# A nanobody against Trichuris dynein light chain

The starting design is a 116-residue nanobody (VHH) that sits against a helical surface of dynein light chain from Trichuris. All structures and outcomes here are computed rather than measured, and they may be mistaken.

Target sequence: MPQYANEHDVVALVFWVTNYKPTVELSEMDDEGQNLAIDLAIEALNKQMTERNVAAEIKRGFDNFYGGKWQCIVGREFSSHFDHEPNCFIYYFIGKYAILLWR

Starting nanobody: QLQLVESGGGLVQAGGSMRLSCAASGTIDGYVMGWHRQAPGKQRELVAKIYKTYISYDDSVKGRFTISRDNTKNTVYLQMNSLKVEDTAVYYCAALPIGSLSNTYWGQGTQVTVSS

Predicted starting complex, target first:
């Protein structure tokens, strides 16, 4: 286990515990959109938000940047079925968190 | 409360270039910064948005306009090239926290007039 020593080390400890490695599992979204989806998720997780609040932050960020009414699920294990607009879907992981984002 | 002051507007001939600036009273980190414009008798329309390195343009300005930012100066820029008469409008700077539903901060606007 890495030692937690100060605020500078909080990011490293959170990374170690949560394994923030992003993995895009399936996407109908361009690279810029995928990178924004990953960025918003990491930002929200760094704020130690609940899964519900992480989903809200990602959704609101996409609403504010791309417009429309995006939907987001954040969890560890779930099943889903839905329709989405062209180029408006991504299923990705940040560490153990599974994230669906669509419009 | 974040305050926004636009500058750089004026008169320019069609085909010319102009750069607008938007100085913010505090950090622009965490904000979707944008430019909107309103021509006489028309509704305000989005021109460009920037969040970190993520950028989006209205189709009417793609390839002609470039949005950029300088976080050390808390300033956003709009470089406008190949200007057309239809680009004539009041240009407004906007700031919206990335996670916010409704709290857009607006500048007072700067007039851009493109003459033929």
């Amino acid at each position: 286990m890495p030692q937690y020593a100060n605020e500078h080390d909080v990011v490293a400890l959170v990374f170690w515990v949560t394994n923030y490695k992003p993995t895009v599992e399936l996407s109908e979204m361009d690279d810029e959109g995928q990178n924004l989806a990953i960025d918003l998720a990491i930002e929200a997780l760094n704020k130690q938000m609940t899964e519900r609040n992480v989903a809200a932050e990602i959704k609101r960020g996409f609403d504010n940047f791309y417009g429309g009414k995006w939907q987001c699920i954040v969890g560890r294990e779930f099943s889903s079925h839905f329709d989405h607009e062209p180029n408006c879907f991504i299923y990705y992981f940040i560490g153990k968190y599974a994230i669906l984002l669509w419009r | 409360q974040l305050q926004l002051v636009e500058s750089g507007g004026g008169l320019v001939q069609a085909g010319g270039s102009m750069r607008l600036s938007c100085a913010a009273s505090g950090t622009i980190d965490g904000y979707v910064m944008g430019w909107h414009r309103q021509a006489p008798g028309k509704q305000r329309e989005l021109v460009a948005k920037i969040y970190k390195t993520y950028i989006s343009y209205d189709d009417s300005v793609k390839g002609r306009f470039t949005i950029s930012r300088d976080n050390t100066k808390n300033t956003v820029y709009l470089q406008m090239n190949s200007l057309k008469v239809e680009d004539t409008a009041v240009y407004y700077c906007a700031a919206l926290p990335i996670g916010s539903l409704s709290n857009t901060y607006w500048g007072q606007g700067t007039q851009v007039t493109v003459s033929s």

Residues are numbered sequentially along each chain, without an antibody numbering scheme. In the binder's CDR2 loop, Lys49, Tyr51, Tyr54 and Ser56 gather around target Phe65, and both tyrosines also touch target Leu36. Binder Lys52 forms salt bridges with target Asp39 and Glu43. CDR3 lies along target Arg60, Gly61 and Asn64, with the backbones of binder Pro97, Ile98 and Ser100 hydrogen-bonded to that asparagine.

Each candidate is made from the running best and compared with it, beginning with this design. All mutations are in the binder.

## CDR3 at Gly61 and the CDR2 face

What does Ile98→Trp do in CDR3? It ranks far worse. Ile98 rests on target Gly61 while its backbone hydrogen-bonds to Gly61 and Asn64. With tryptophan, the nanobody cannot be placed reliably on the target. Glycine lets a partner come very close to a helix, and an indole may be too bulky for that approach.

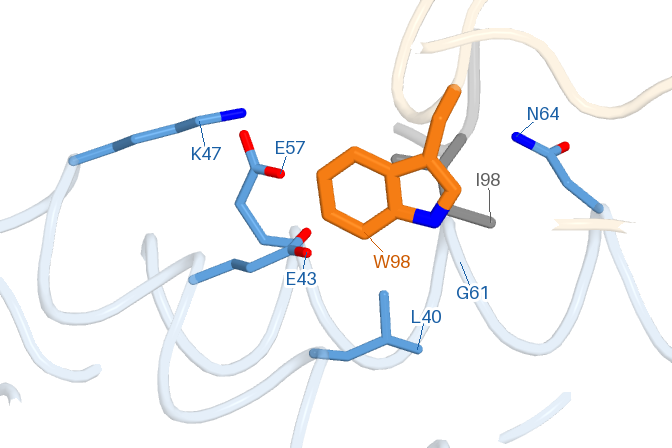
Ile98→Trp, with the old side chain in gray, the new in orange, and target residues including Gly61 and Asn64 in blue. Here and below, any dashes link polar atoms that lie close in one sampled model; the discussion ignores those that don't recur across predictions.

How do Lys52→Asn and Tyr54→Asn fare together in CDR2? The candidate ranks far worse. Lys52 pairs with target Asp39 and Glu43, while Tyr54 spreads over the target's Glu32, Asn35, Leu36, Asp39 and Phe65. No dependable pose emerges with the asparagines. They offer neither a charge nor a broad ring, and either loss could be responsible.

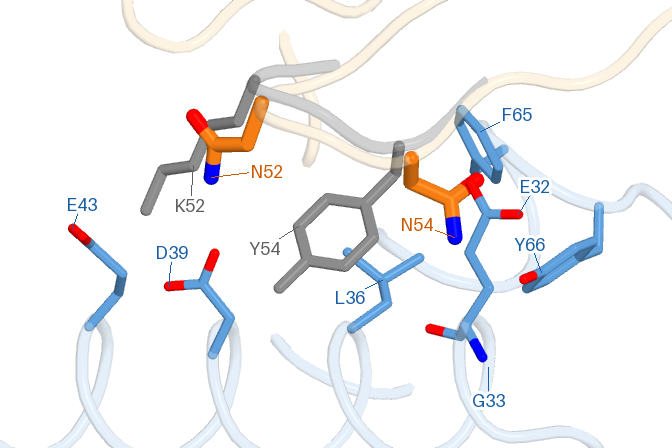
Lys52→Asn and Tyr54→Asn, laid onto the earlier pose near target Leu36, Asp39, Glu43 and Phe65.

What follows from Ser56→Arg in the same loop? It ranks better and becomes the running best. Serine touches only target Phe65, whereas arginine also reaches Tyr66. Its long chain and flat guanidinium group suit aromatic surfaces, which plausibly explains the gain.

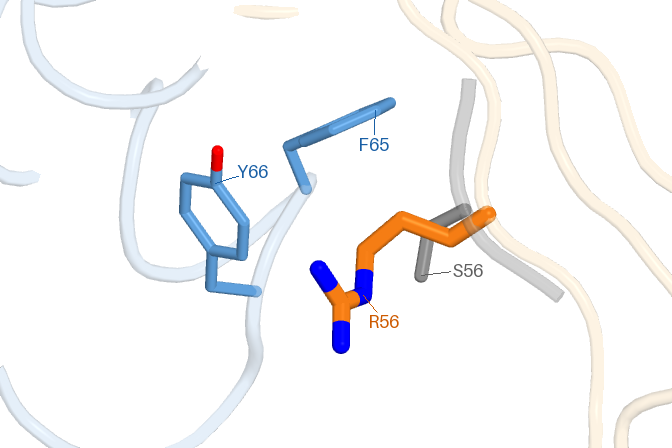
Ser56→Arg beside target Phe65 and Tyr66.

Where does a candidate with Lys49→Ile and Lys52→Val rank? It comes out far worse. In the running best, Lys49 lies against target Phe65 and hydrogen-bonds to the backbone of Asn64 and Phe65, while Lys52 holds its salt bridges. The candidate has no convincing placement. Hydrocarbon side chains can make neither polar interaction, a likely cause, although the pair does not show which lysine matters more.

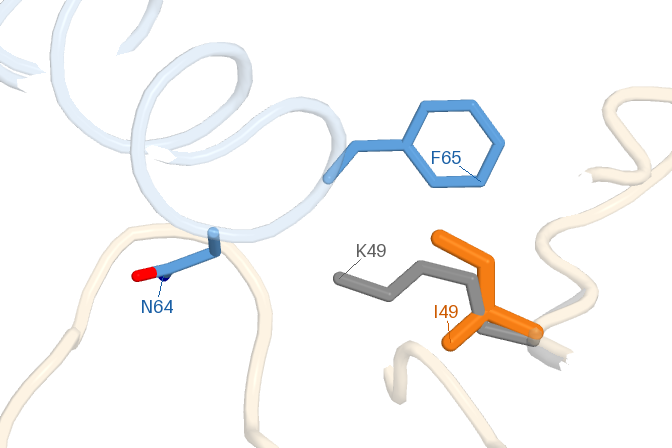
Lys49→Ile, superimposed on the earlier pose beside target Asn64 and Phe65.

## The target helix from Glu57 to Phe65

What happens with Ile98→Gly and Leu101→Ser? The pair ranks worse. Gly98 only grazes the target where isoleucine sat on Gly61, and Ser101 keeps no consistent hold where leucine met target Arg60. Binder Ser100 loses its bond to target Asn64, and binder Val32 leaves Phe65. New contacts, from binder Tyr51 to target Leu40 and binder Arg56 to target Glu32, apparently do not make up for a looser CDR3.

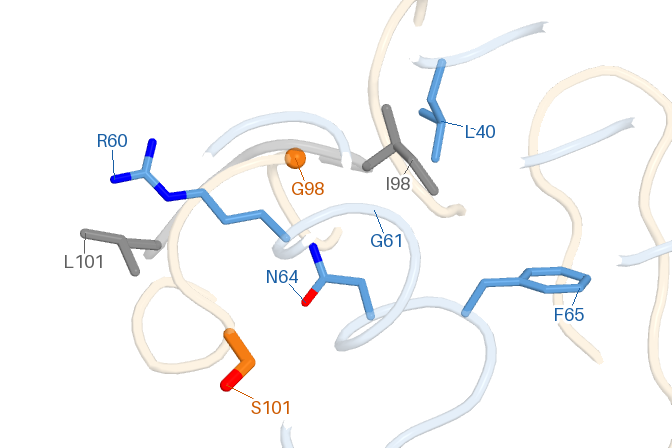
Ile98→Gly and Leu101→Ser near target Arg60, Gly61 and Asn64.

How does the design respond to Tyr51→Val with Leu96→Val? It ranks far worse. Tyr51 covers target Leu36 and Phe65, and Leu96 leans on target Asn64. With both shortened, the binding position is uncertain. The valines may fill these spaces poorly, but their separate effects cannot be read here.

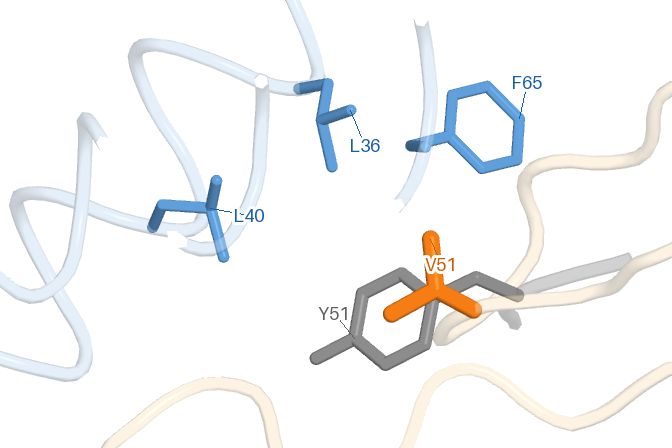
Tyr51→Val with target Leu36, Leu40 and Phe65.

Does Leu101→Phe change the ranking? It stays about the same, and leucine is kept. Both side chains lie against target Arg60, so the ring seems to add nothing that leucine does not already supply.

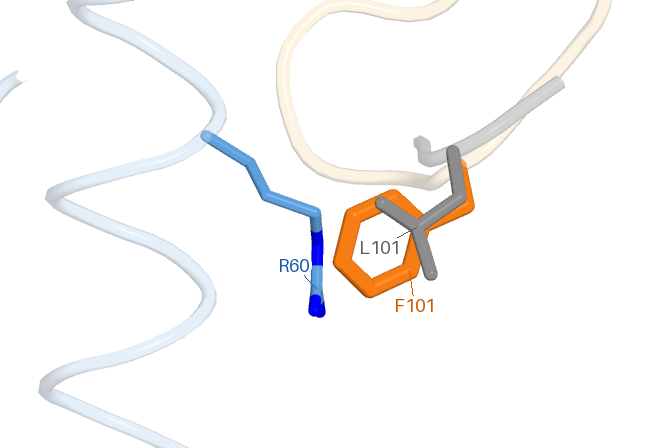
Leu101→Phe next to target Arg60.

What is the effect of Leu96→Ile and Pro97→Gly? This candidate ranks far worse. Both positions keep their contacts with target Asn64, but farther along the loop, binder Ile98 and Ser100 lose their backbone bonds to it. Ile98 also loses its bond to target Gly61. Proline restricts a backbone and glycine frees it, so a loss of loop shape is a reasonable inference, though neither mutation is tested alone.

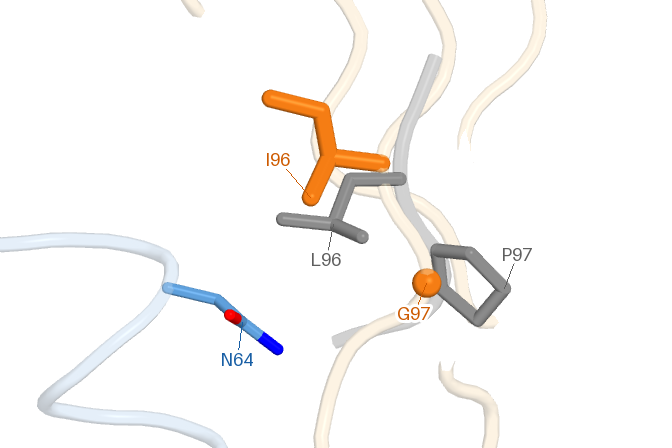
Leu96→Ile and Pro97→Gly around target Asn64.

And if Leu96→Ile is paired with Gly99→Tyr? The result ranks better, and both mutations are carried forward. Ile96 touches target Asn64 as leucine does. Where Gly99 only skims the surface, tyrosine reaches target Leu40, Glu43 and Glu57 and hydrogen-bonds to Glu43, although binder Ile98 gives up its backbone bond to Gly61.

The new contacts may explain the gain, but Ile96 could contribute. Its presence here also points toward Pro97→Gly as the previous candidate's difficulty.

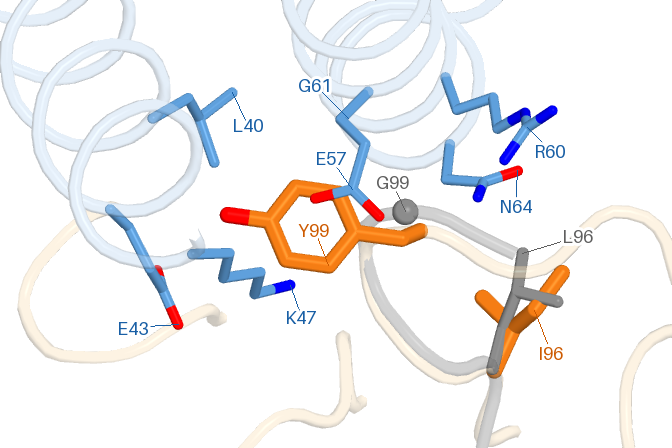
Leu96→Ile and Gly99→Tyr with target Leu40, Glu43, Glu57 and Asn64.

How do Tyr99→Ser and Leu101→Ser compare with that design? They rank better, giving a new running best. Ser99 drops the tyrosine's contacts with target Leu40 and Glu43, but stays against Glu57 and hydrogen-bonds to its backbone. Ser101 takes over leucine's contact with target Arg60, while binder Tyr54 no longer packs against Asp39. Small polar residues may let the loop settle more comfortably, but the contacts alone do not explain the improvement.

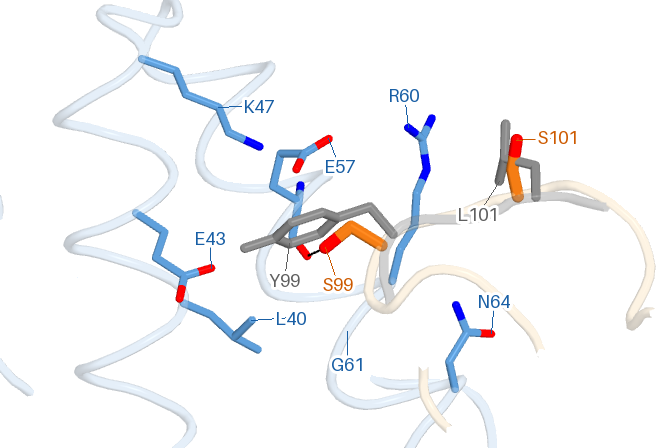
Tyr99→Ser and Leu101→Ser with target Leu40, Glu43, Glu57 and Arg60.

## The Leu36 and Phe65 patch and the charged rim

What do Tyr51→Phe and Ile55→Thr do in CDR2? The ranking is essentially unchanged, and neither is adopted. Phe51 covers target Leu36 and Phe65 just as tyrosine does, suggesting that the hydroxyl is dispensable. Position 55 bonds to target Glu32 through its backbone, which threonine also manages.

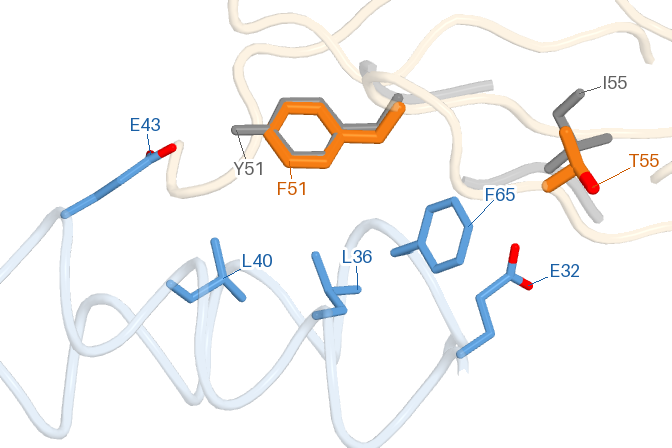
Tyr51→Phe and Ile55→Thr near target Glu32, Leu36 and Phe65.

How does a candidate carrying Thr53→Asp and Ser101→Asp fare? It ranks about level with the running best, which stays in place. Position 53 only brushes target Glu32 in either form. Asp101 adds a salt bridge to the existing contact with target Arg60, while binder Arg56 loses a hydrogen bond to the backbone of Phe65. These changes may cancel, or the ion pair may barely repay the cost of shedding water.

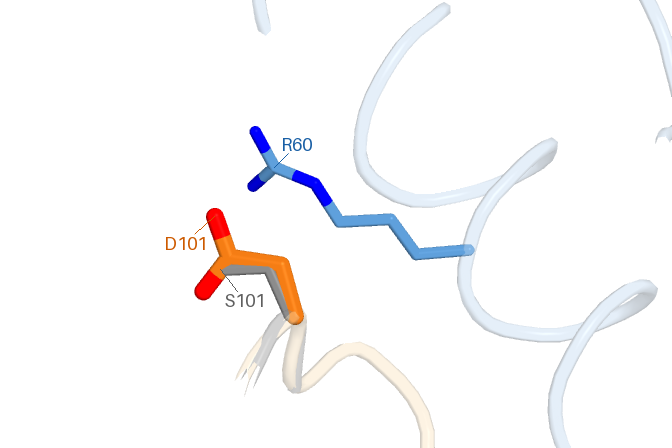
Ser101→Asp beside target Arg60.

What comes of Val32→Thr in CDR1 together with Tyr54→Trp? The combination ranks worse. Binder position 32 has little contact before or after. Trp54 covers the tyrosine's patch plus target Asp39, but exchanges hydrogen bonds to Asp39 and the Asn35 backbone for one to the backbone of target Glu32. Binder Ser101 also leaves Arg60. Tyrosine's bonding may suit this site better, though the threonine could share responsibility.

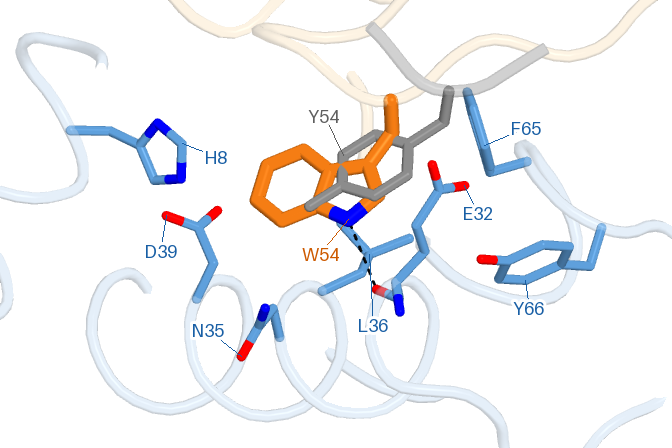
Tyr54→Trp among target Glu32, Asn35, Leu36, Asp39 and Phe65.

What does Tyr51→Val do on its own? It ranks far worse. Valine still touches target Leu36 and Phe65, and binder Val32, Lys52 and Tyr54 even gain contacts. However, binder Pro97 and Ile98 lose their backbone bonds to target Asn64, and Arg56 loses its bond to the Phe65 backbone. Since phenylalanine is tolerated, a ring at 51 probably sets a spacing that lets both loops engage.

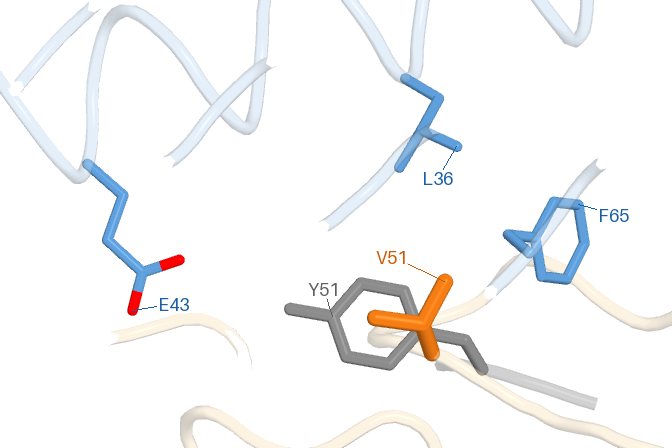
Tyr51→Val beside target Leu36, Glu43 and Phe65.

Where do Tyr51→Asn and Tyr54→Arg leave the design? It ranks far worse than the running best. Both tyrosines cover target Leu36 and Phe65, and their replacements yield no trustworthy arrangement of the complex. A small amide and a charged chain are probably poor substitutes for aromatic rings on this nonpolar patch.

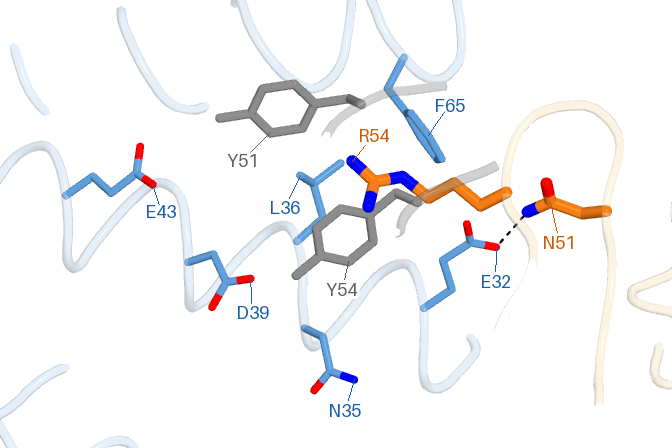
Tyr51→Asn and Tyr54→Arg near target Asn35, Leu36, Asp39 and Phe65.

## CDR1 and the target's glutamates

What is the result of Val32→Pro? The candidate ranks far worse. Binder Val32 hardly meets target Asn64 and Phe65, yet with proline the nanobody finds no clear pose. Direct contacts do not account for this. Proline removes a backbone hydrogen-bond donor and constrains the chain, so it may disturb the structure supporting the binding loops.

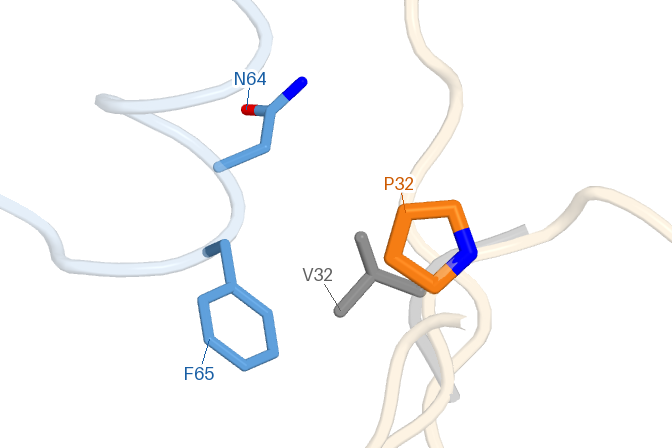
Val32→Pro, overlaid on the earlier pose near target Asn64 and Phe65.

How do Ile55→Val and Ser99→Arg perform? They rank worse and are not kept. Val55 lacks isoleucine's backbone bond to target Glu32. Arg99 trades serine's bond to the target's Glu57 backbone for salt bridges with Glu43 and Glu57 and a bond to the Leu40 backbone, but it also comes close to target Lys47. Repulsion from that lysine or the lost bond at 55 may outweigh the added contacts.

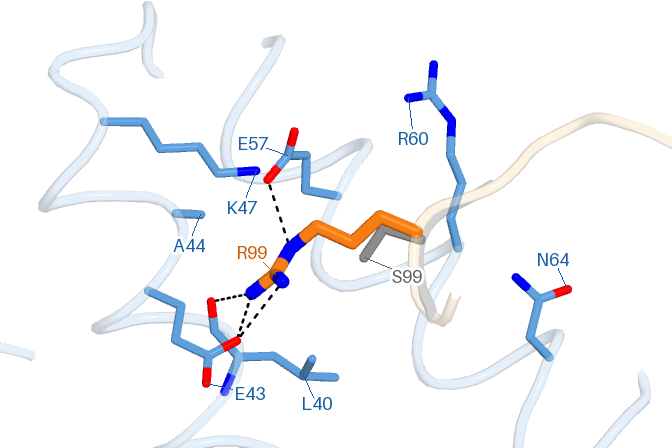
Ser99→Arg among target Leu40, Glu43, Lys47 and Glu57.

## The interface as a whole

The overall best is the candidate that introduces Tyr99→Ser and Leu101→Ser. It differs from the start by Ser56→Arg, Leu96→Ile, Gly99→Ser and Leu101→Ser, ranks far better than the start, and has a confidently predicted interface.

Its sequence: QLQLVESGGGLVQAGGSMRLSCAASGTIDGYVMGWHRQAPGKQRELVAKIYKTYIRYDDSVKGRFTISRDNTKNTVYLQMNSLKVEDTAVYYCAAIPISSSSNTYWGQGTQVTVSS

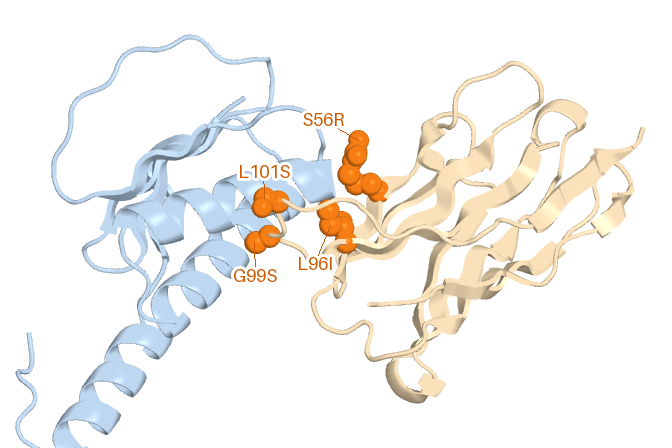
The whole final complex, with the target in pale blue, the binder in pale orange, and side chains that differ from the start as orange spheres.

In CDR2, the predictions favor aromatic rings over target Leu36 and Phe65: tyrosine or phenylalanine at binder position 51, and tyrosine at 54, where it also hydrogen-bonds to target Asn35 and Asp39. Long, positively charged side chains surround them. Binder Lys49 bonds to the target backbone, Lys52 pairs with target Asp39 and Glu43, and Arg56 lies across target Phe65 and Tyr66. The evidence is clearest at 51 and 56, where single mutations isolate the effect.

In CDR3, they favor a loop that presents its backbone to target Asn64, with Ile96, Pro97, Ile98 and Ser100 in place. Serine at 99, against target Glu57, belongs to the best combination, while position 101 beside target Arg60 accepts varied chemistry.

They disfavor proline at binder position 32, valine at 51 and tryptophan at 98. Paired mutations also argue against glycine at 97 or 98 and against removing the CDR2 lysines. Extra salt bridges are no guarantee of stronger predicted binding, and keeping both loops seated appears to matter more.